# Fitting an antibody to an arginine-rich face of DNA polymerase III subunit delta

An arginine on a helix, flanked by more arginines and bordered by a small hydrophobic patch, marked the site studied here. The target was DNA polymerase III subunit delta from Rhodobacterales, possibly a single domain of it, and the binder was an antibody Fv. All structures and binding outcomes were computed, and none was measured experimentally.

Target sequence: MKDILNQLQDLRRPRLLIRAARHGVDNYRRERDLPRHIKSGALPRSGASLFKLMEIEAMENARRLGGEAEYNLVAHVDVLIAILGEARILRASRHEAGQIT

Starting antibody: VH: QVQLVQSGAEVKKPGASVKLSCKASGFNFIKSDISWVRQAPGQGLEWMGEIDVEFGITNYAQKFQGRVTITADTSTSTAYMELSSLRSEDTAVYYCARDAPPAPTPSGGSDEDGFASWGQGTLVTVSS VL: DIQMTQSPSSLSASVGDKVTITCHASQGINKNLAWYQQKPGKAPKPLIYAASNLQSGVPSRFSGGGSGADYTLTISSLQPEDFATYYCQQLYSTPLTFGQGTKVEIK

Residues were numbered sequentially along each chain, not by an antibody convention. In the starting model, that central arginine, target Arg22, met heavy-chain Lys31, Asp52, Glu54 and Phe55. Heavy-chain Asp33, Glu50 and Asp99 paired with target Arg15 or Arg19. Each trial mutated the incumbent, the best design so far, and was compared with it.

## Heavy-chain phenylalanine 55 to isoleucine

Phe55, in CDR-H2, packed against target Arg22, Leu84 and Ala87. With isoleucine there, the modelled interaction got much weaker, and no reliable pose emerged. A shorter, branched side chain probably could not cover the patch as the flat ring had.

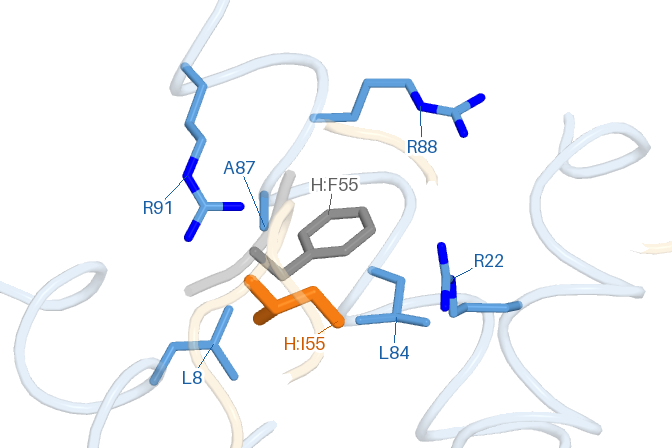
Heavy-chain phenylalanine 55 to isoleucine near target Arg22, Leu84 and Ala87, with the old side chain gray, the new one orange and target residues blue. The close-ups each come from a single predicted structure, whose polar contacts are dashed; the text follows the consensus of the predictions, so the two can differ.

## Heavy-chain glutamate 54 to tryptophan

Glu54 formed salt bridges with target Arg22 and Arg88 and a backbone hydrogen bond with Arg91. Tryptophan was predicted to be very harmful and left the binding geometry uncertain. Replacing a negative charge with bulk plausibly left these arginines without a partner.

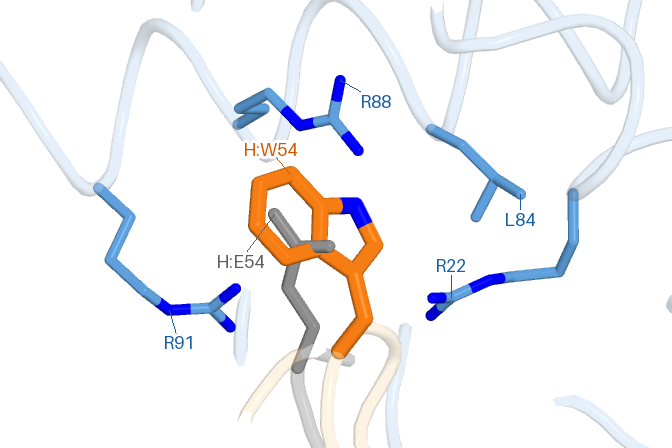
Heavy-chain glutamate 54 to tryptophan, laid onto the earlier pose, near target Arg22, Arg88 and Arg91.

## Heavy-chain aspartate 52 to tyrosine and phenylalanine 55 to glutamate

Asp52 lay against target Arg22 and paired with its charge, beside the hydrophobic contacts of Phe55. The two mutations were predicted to weaken binding greatly. No dependable complex was obtained; a carboxylate facing target Leu84 or crowding by tyrosine could have been responsible.

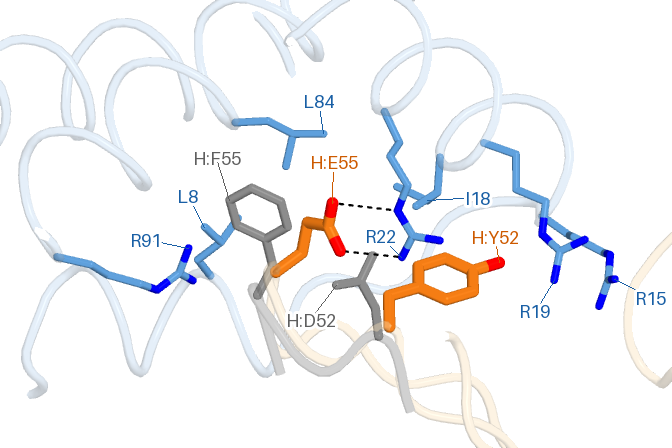
Heavy-chain aspartate 52 to tyrosine and phenylalanine 55 to glutamate near target Ile18, Arg22 and Leu84.

## Light-chain leucine 96 to tryptophan

Leu96, in CDR-L3, rested against target Arg15. The modelled interaction became far weaker with tryptophan, and the antibody could not be placed with confidence. The indole may have been too large for the space beside that arginine.

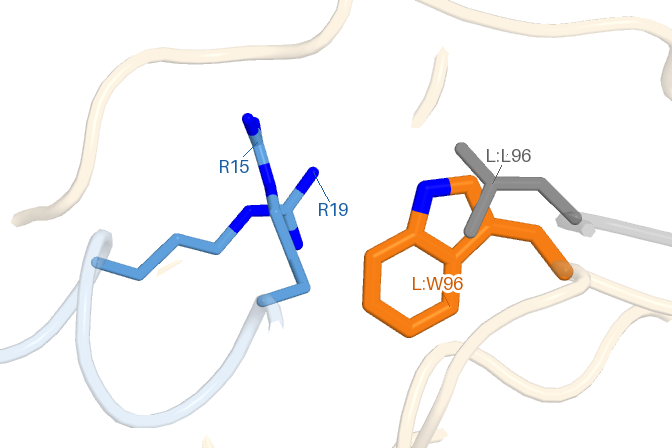
Light-chain leucine 96 to tryptophan near target Arg15 and Arg19.

## Heavy-chain alanine 100 to proline and light-chain threonine 94 to isoleucine

Ala100, in CDR-H3, had no consistent target contact, while Thr94 packed against target Arg15. This pair was predicted to be helpful and entered the incumbent. Pro100 grazed target Arg19, and Ile94 kept the Arg15 contact. Isoleucine may have suited the arginine's hydrocarbon stem, or proline may have stiffened the loop.

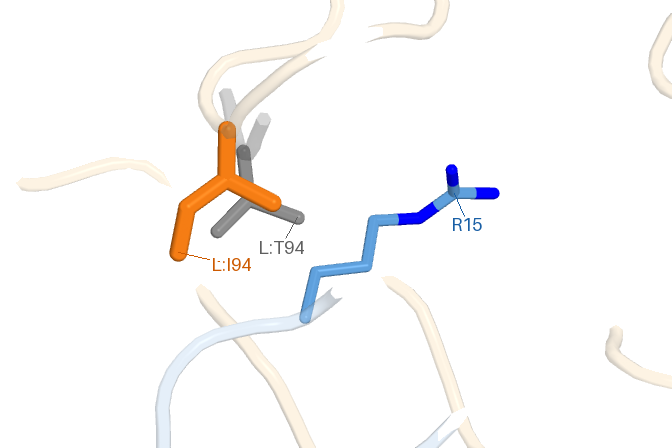
Light-chain threonine 94 to isoleucine beside target Arg15.

## Heavy-chain serine 107 to arginine and light-chain tyrosine 92 to histidine

Ser107 made no lasting contact, and Tyr92 only brushed target Leu16. The modelled interaction got stronger, so both mutations were kept. Neither new residue touched the target more than before, leaving no direct explanation. Elsewhere, heavy-chain Thr58 and Pro100 gained backbone hydrogen bonds with target Arg12 and Arg19, respectively. Heavy-chain Pro104 met target His23, while heavy-chain Ile57 left target Ile18.

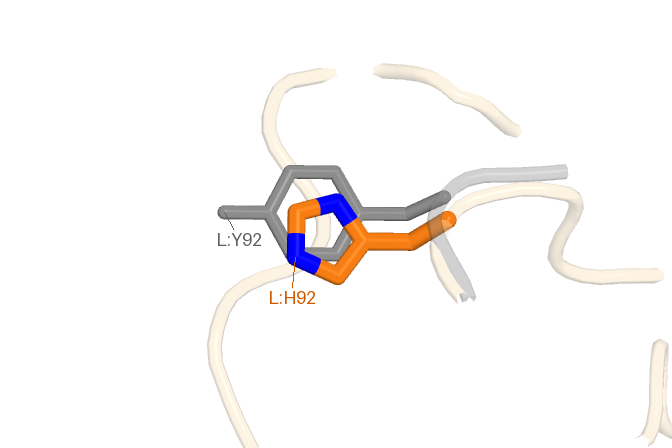
Light-chain tyrosine 92 to histidine, with no target residue close enough to be drawn.

## Heavy-chain phenylalanine 55 to tyrosine and serine 110 to glycine

Phe55 still lay on target Arg22, Leu84 and Ala87, and Ser110 was at the fringe of target His23. Predicted binding weakened sharply, with no trustworthy pose. The added hydroxyl might have fitted poorly here, or glycine might have loosened CDR-H3.

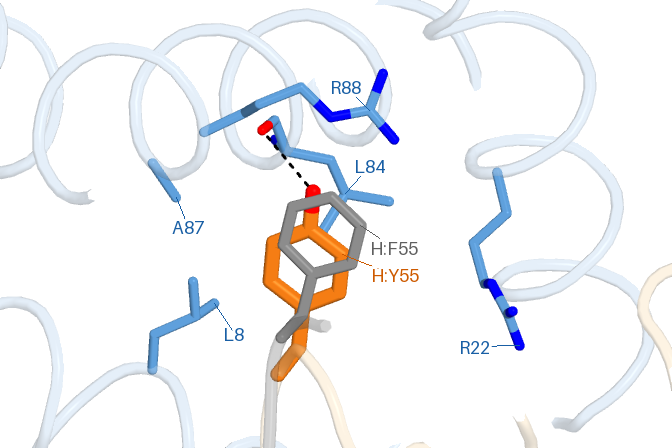
Heavy-chain phenylalanine 55 to tyrosine near target Leu8, Arg22, Leu84 and Ala87.

## Heavy-chain isoleucine 30 to leucine and aspartate 52 to isoleucine, with light-chain serine 93 to glycine

Ile30 skimmed target Arg22, Asp52 held its salt bridge to that residue, and Ser93 had no stable contact. Together the mutations were predicted to strengthen binding, and all were carried forward.

Leu30 lost contact, Gly93 lightly touched target Arg15, and Ile52 packed against Arg22, joined by heavy-chain Pro102. Heavy-chain Asp33, Asp99 and Pro100 lost their polar links to target Arg19. Nonpolar packing around Arg22 may have outweighed the lost salt bridges, although no mutation was tested alone.

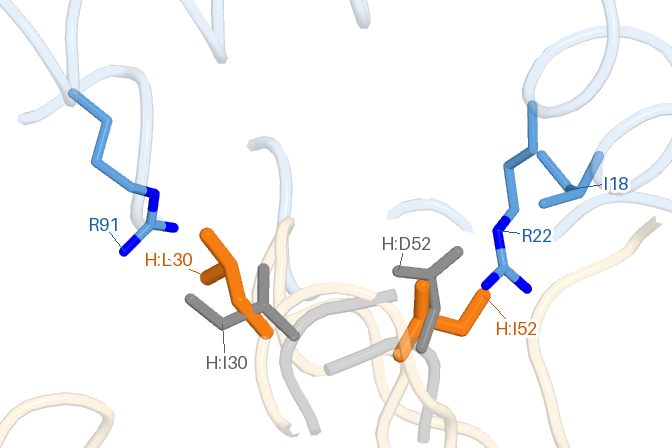
Heavy-chain isoleucine 30 to leucine and aspartate 52 to isoleucine near target Ile18, Arg22 and Arg91.

## Heavy-chain threonine 58 to isoleucine

The backbone of Thr58 was now hydrogen-bonded to that of target Gln9. Isoleucine was predicted to weaken binding and was discarded. Ile58 made a backbone hydrogen bond with target Arg12 instead. This polar edge perhaps preferred threonine, whose hydroxyl had bonded to Arg12 in the starting model.

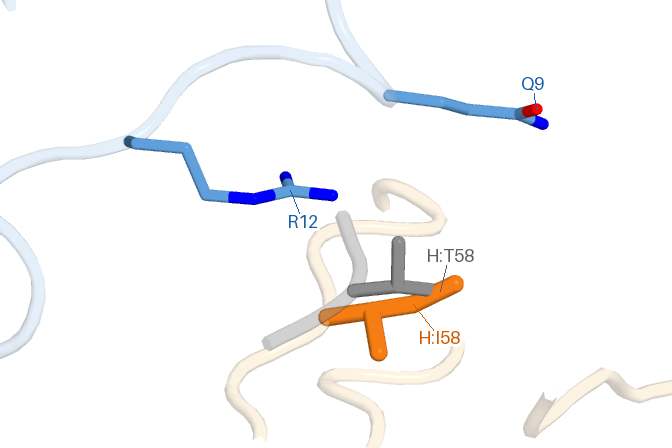
Heavy-chain threonine 58 to isoleucine near target Gln9 and Arg12.

## Heavy-chain proline 102 to arginine

Pro102 sat against target Arg19 and Arg22. With arginine in its place, the modelled interaction got weaker. The packing disappeared and the new positive charge lay close to Arg19, so repulsion probably contributed.

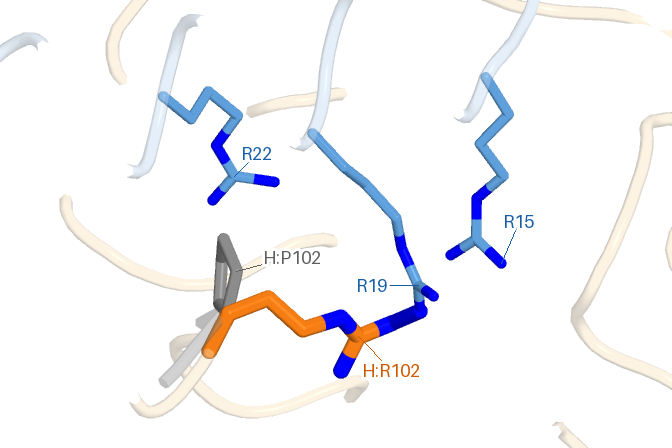
Heavy-chain proline 102 to arginine near target Arg15, Arg19 and Arg22.

## Heavy-chain phenylalanine 55 to leucine, aspartate 111 to histidine and glutamate 112 to leucine

In this incumbent Phe55 packed against target Leu84, Asp111 formed a salt bridge with target Arg19, and Glu112 just reached Arg19. The combination was predicted to be severely harmful and gave no credible pose. Losing the ring, the acidic charges or both could explain this.

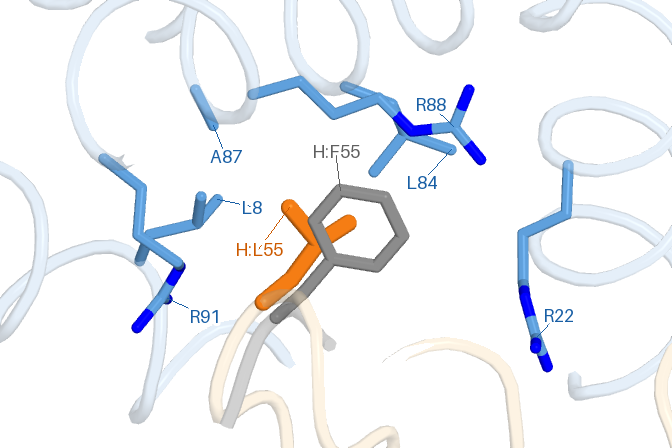
Heavy-chain phenylalanine 55 to leucine near target Arg22, Leu84 and Ala87.

## Heavy-chain aspartate 33 to valine, proline 100 to glycine and glutamate 112 to proline

Asp33, in CDR-H1, now paired with target Arg22. Pro100 had no regular contact, and Glu112 was marginally touching target Arg19. Predicted binding weakened with these mutations. Val33 only grazed Arg22, and neither Gly100 nor Pro112 engaged the target. The lost salt bridge was one likely cost, and an altered CDR-H3 shape another.

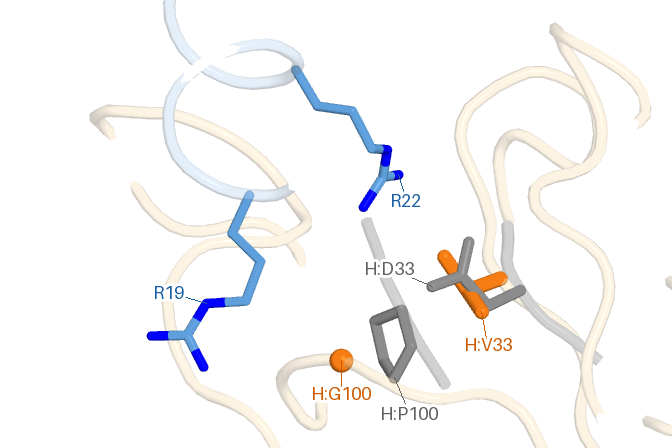
Heavy-chain aspartate 33 to valine and proline 100 to glycine near target Arg19 and Arg22.

## Heavy-chain aspartate 33 to tryptophan and proline 100 to glycine

This trial again replaced Asp33, the partner of target Arg22, and the non-contacting Pro100. The modelled interaction got far weaker. Trp33 packed against target Arg15, Ile18 and Arg19, but heavy-chain Ile52 came off Arg22. Heavy-chain Glu54 gained a salt bridge to Arg22, while heavy-chain Lys31 brought a like charge near it. The bulky ring may have disturbed the fit despite adding contacts, though glycine's share was unknown.

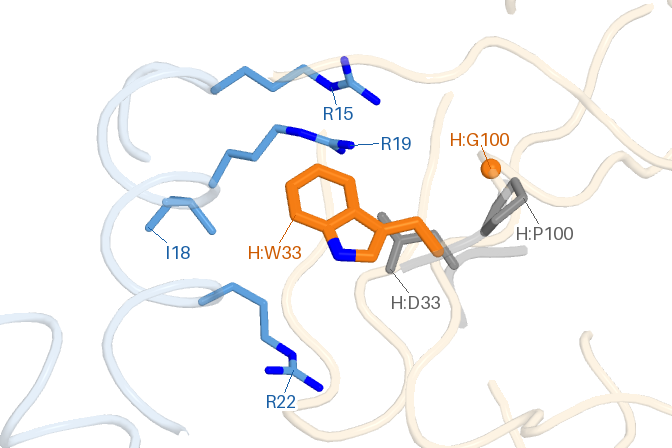
Heavy-chain aspartate 33 to tryptophan and proline 100 to glycine near target Arg15, Ile18, Arg19 and Arg22.

## Heavy-chain phenylalanine 55 to tyrosine

Phe55, packed against target Leu84, was the only residue changed. Tyrosine was predicted to strengthen binding and joined the incumbent. Tyr55 spanned target Leu8, Leu84 and Ala87, and heavy-chain Pro102 reached target His23. The ring apparently covered the patch more fully. The earlier predicted loss with tyrosine could therefore have reflected the accompanying Gly110 or the different background, which still included heavy-chain Asp52.

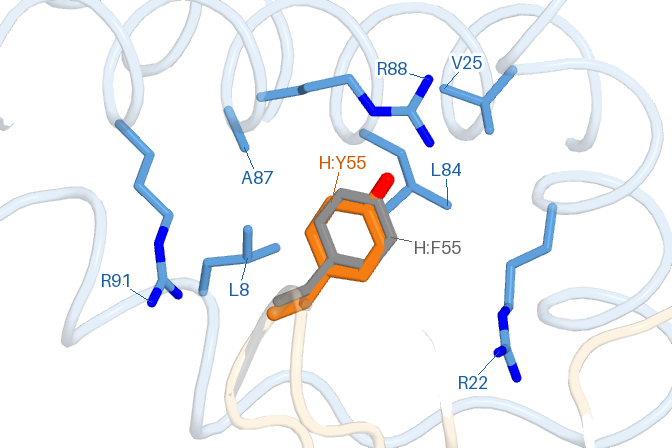
Heavy-chain phenylalanine 55 to tyrosine near target Leu8, Val25, Leu84 and Ala87.

## Heavy-chain glycine 56 to aspartate and proline 104 to glycine

Gly56 made slight contact with target Gln9, and Pro104 no longer had a steady partner. These mutations were predicted to be highly harmful. Asp56 packed against Gln9 and Gly104 stayed clear of the target, so the contacts did not explain the loss. Exchanging glycines and prolines may have upset the loop conformations.

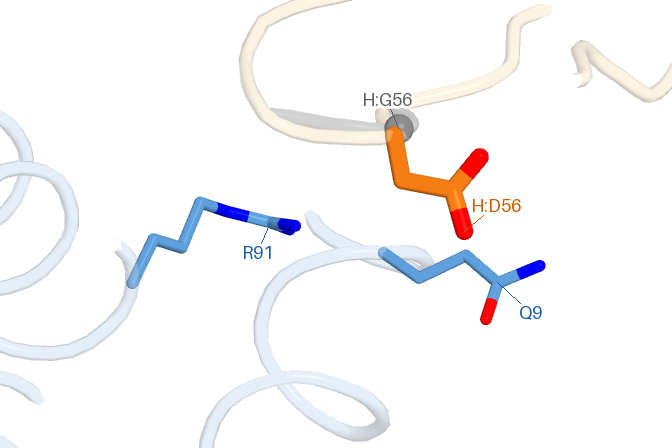
Heavy-chain glycine 56 to aspartate near target Gln9 and Arg91.

## Heavy-chain tyrosine 55 to phenylalanine and proline 102 to glycine

Tyr55 covered target Leu8, Leu84 and Ala87, while Pro102 lay across target Arg19, Arg22 and His23. The modelled interaction weakened, and the incumbent stood. Phe55 retained only Leu84, and Gly102 made no consistent contact, so reduced packing at both positions probably mattered.

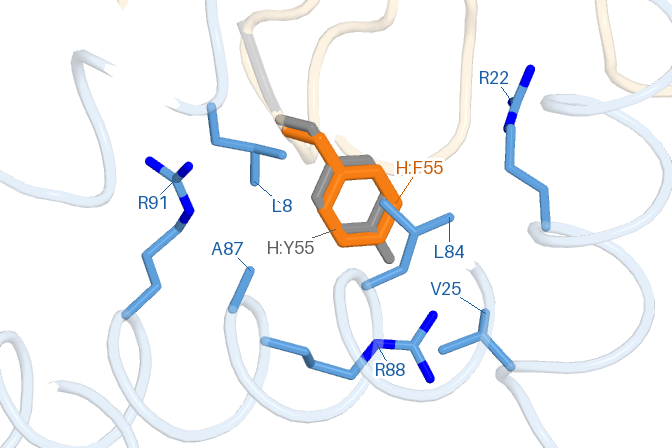
Heavy-chain tyrosine 55 to phenylalanine and proline 102 to glycine near target Leu8, Arg22, Leu84 and Ala87.

## The resulting design and what the predictions favored

The best design carried heavy-chain Leu30, Ile52, Tyr55, Pro100 and Arg107 with light-chain His92, Gly93 and Ile94. Its interface was modelled with confidence, and it was predicted to bind far more strongly than the starting antibody.

Final antibody: VH: QVQLVQSGAEVKKPGASVKLSCKASGFNFLKSDISWVRQAPGQGLEWMGEIIVEYGITNYAQKFQGRVTITADTSTSTAYMELSSLRSEDTAVYYCARDPPPAPTPRGGSDEDGFASWGQGTLVTVSS VL: DIQMTQSPSSLSASVGDKVTITCHASQGINKNLAWYQQKPGKAPKPLIYAASNLQSGVPSRFSGGGSGADYTLTISSLQPEDFATYYCQQLHGIPLTFGQGTKVEIK

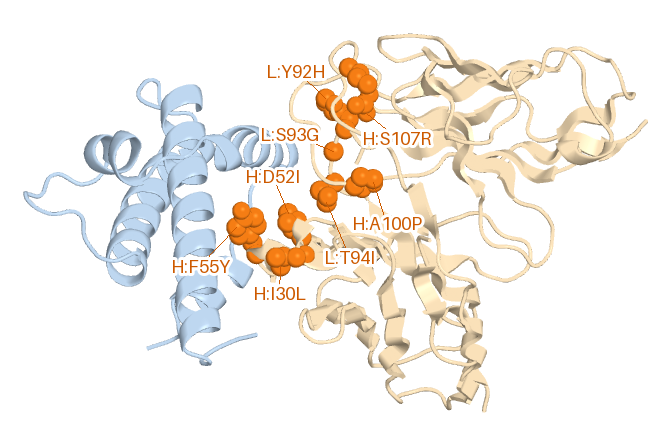
The final complex, with the target pale blue, the antibody pale orange and side chains that differ from the start shown as orange spheres.

The predictions favored a binder that both paired with the target's arginines and packed against them. Acidic heavy-chain residues supplied the pairing: Asp33 with Arg19 and Arg22, Glu54 with Arg88, Asp99 with Arg15, and Glu112 with Arg19. Compact nonpolar residues supplied the packing, with heavy-chain Ile52 and Pro102 on Arg22 and light-chain Ile94 and Leu96 on Arg15. The target's Leu8, Leu84 and Ala87 patch was best served by an aromatic ring at heavy-chain 55, tyrosine in the final background, and target Arg12 by the polar heavy-chain Thr58.

The predictions disfavored tryptophan at heavy-chain 54 or light-chain 96, a positive charge at heavy-chain 102, and every non-aromatic residue tried at heavy-chain 55. Less certainly, since these mutations came only in combinations, they also argued against replacing heavy-chain Asp33 or Gly56 and against exchanging CDR-H3 prolines for glycine.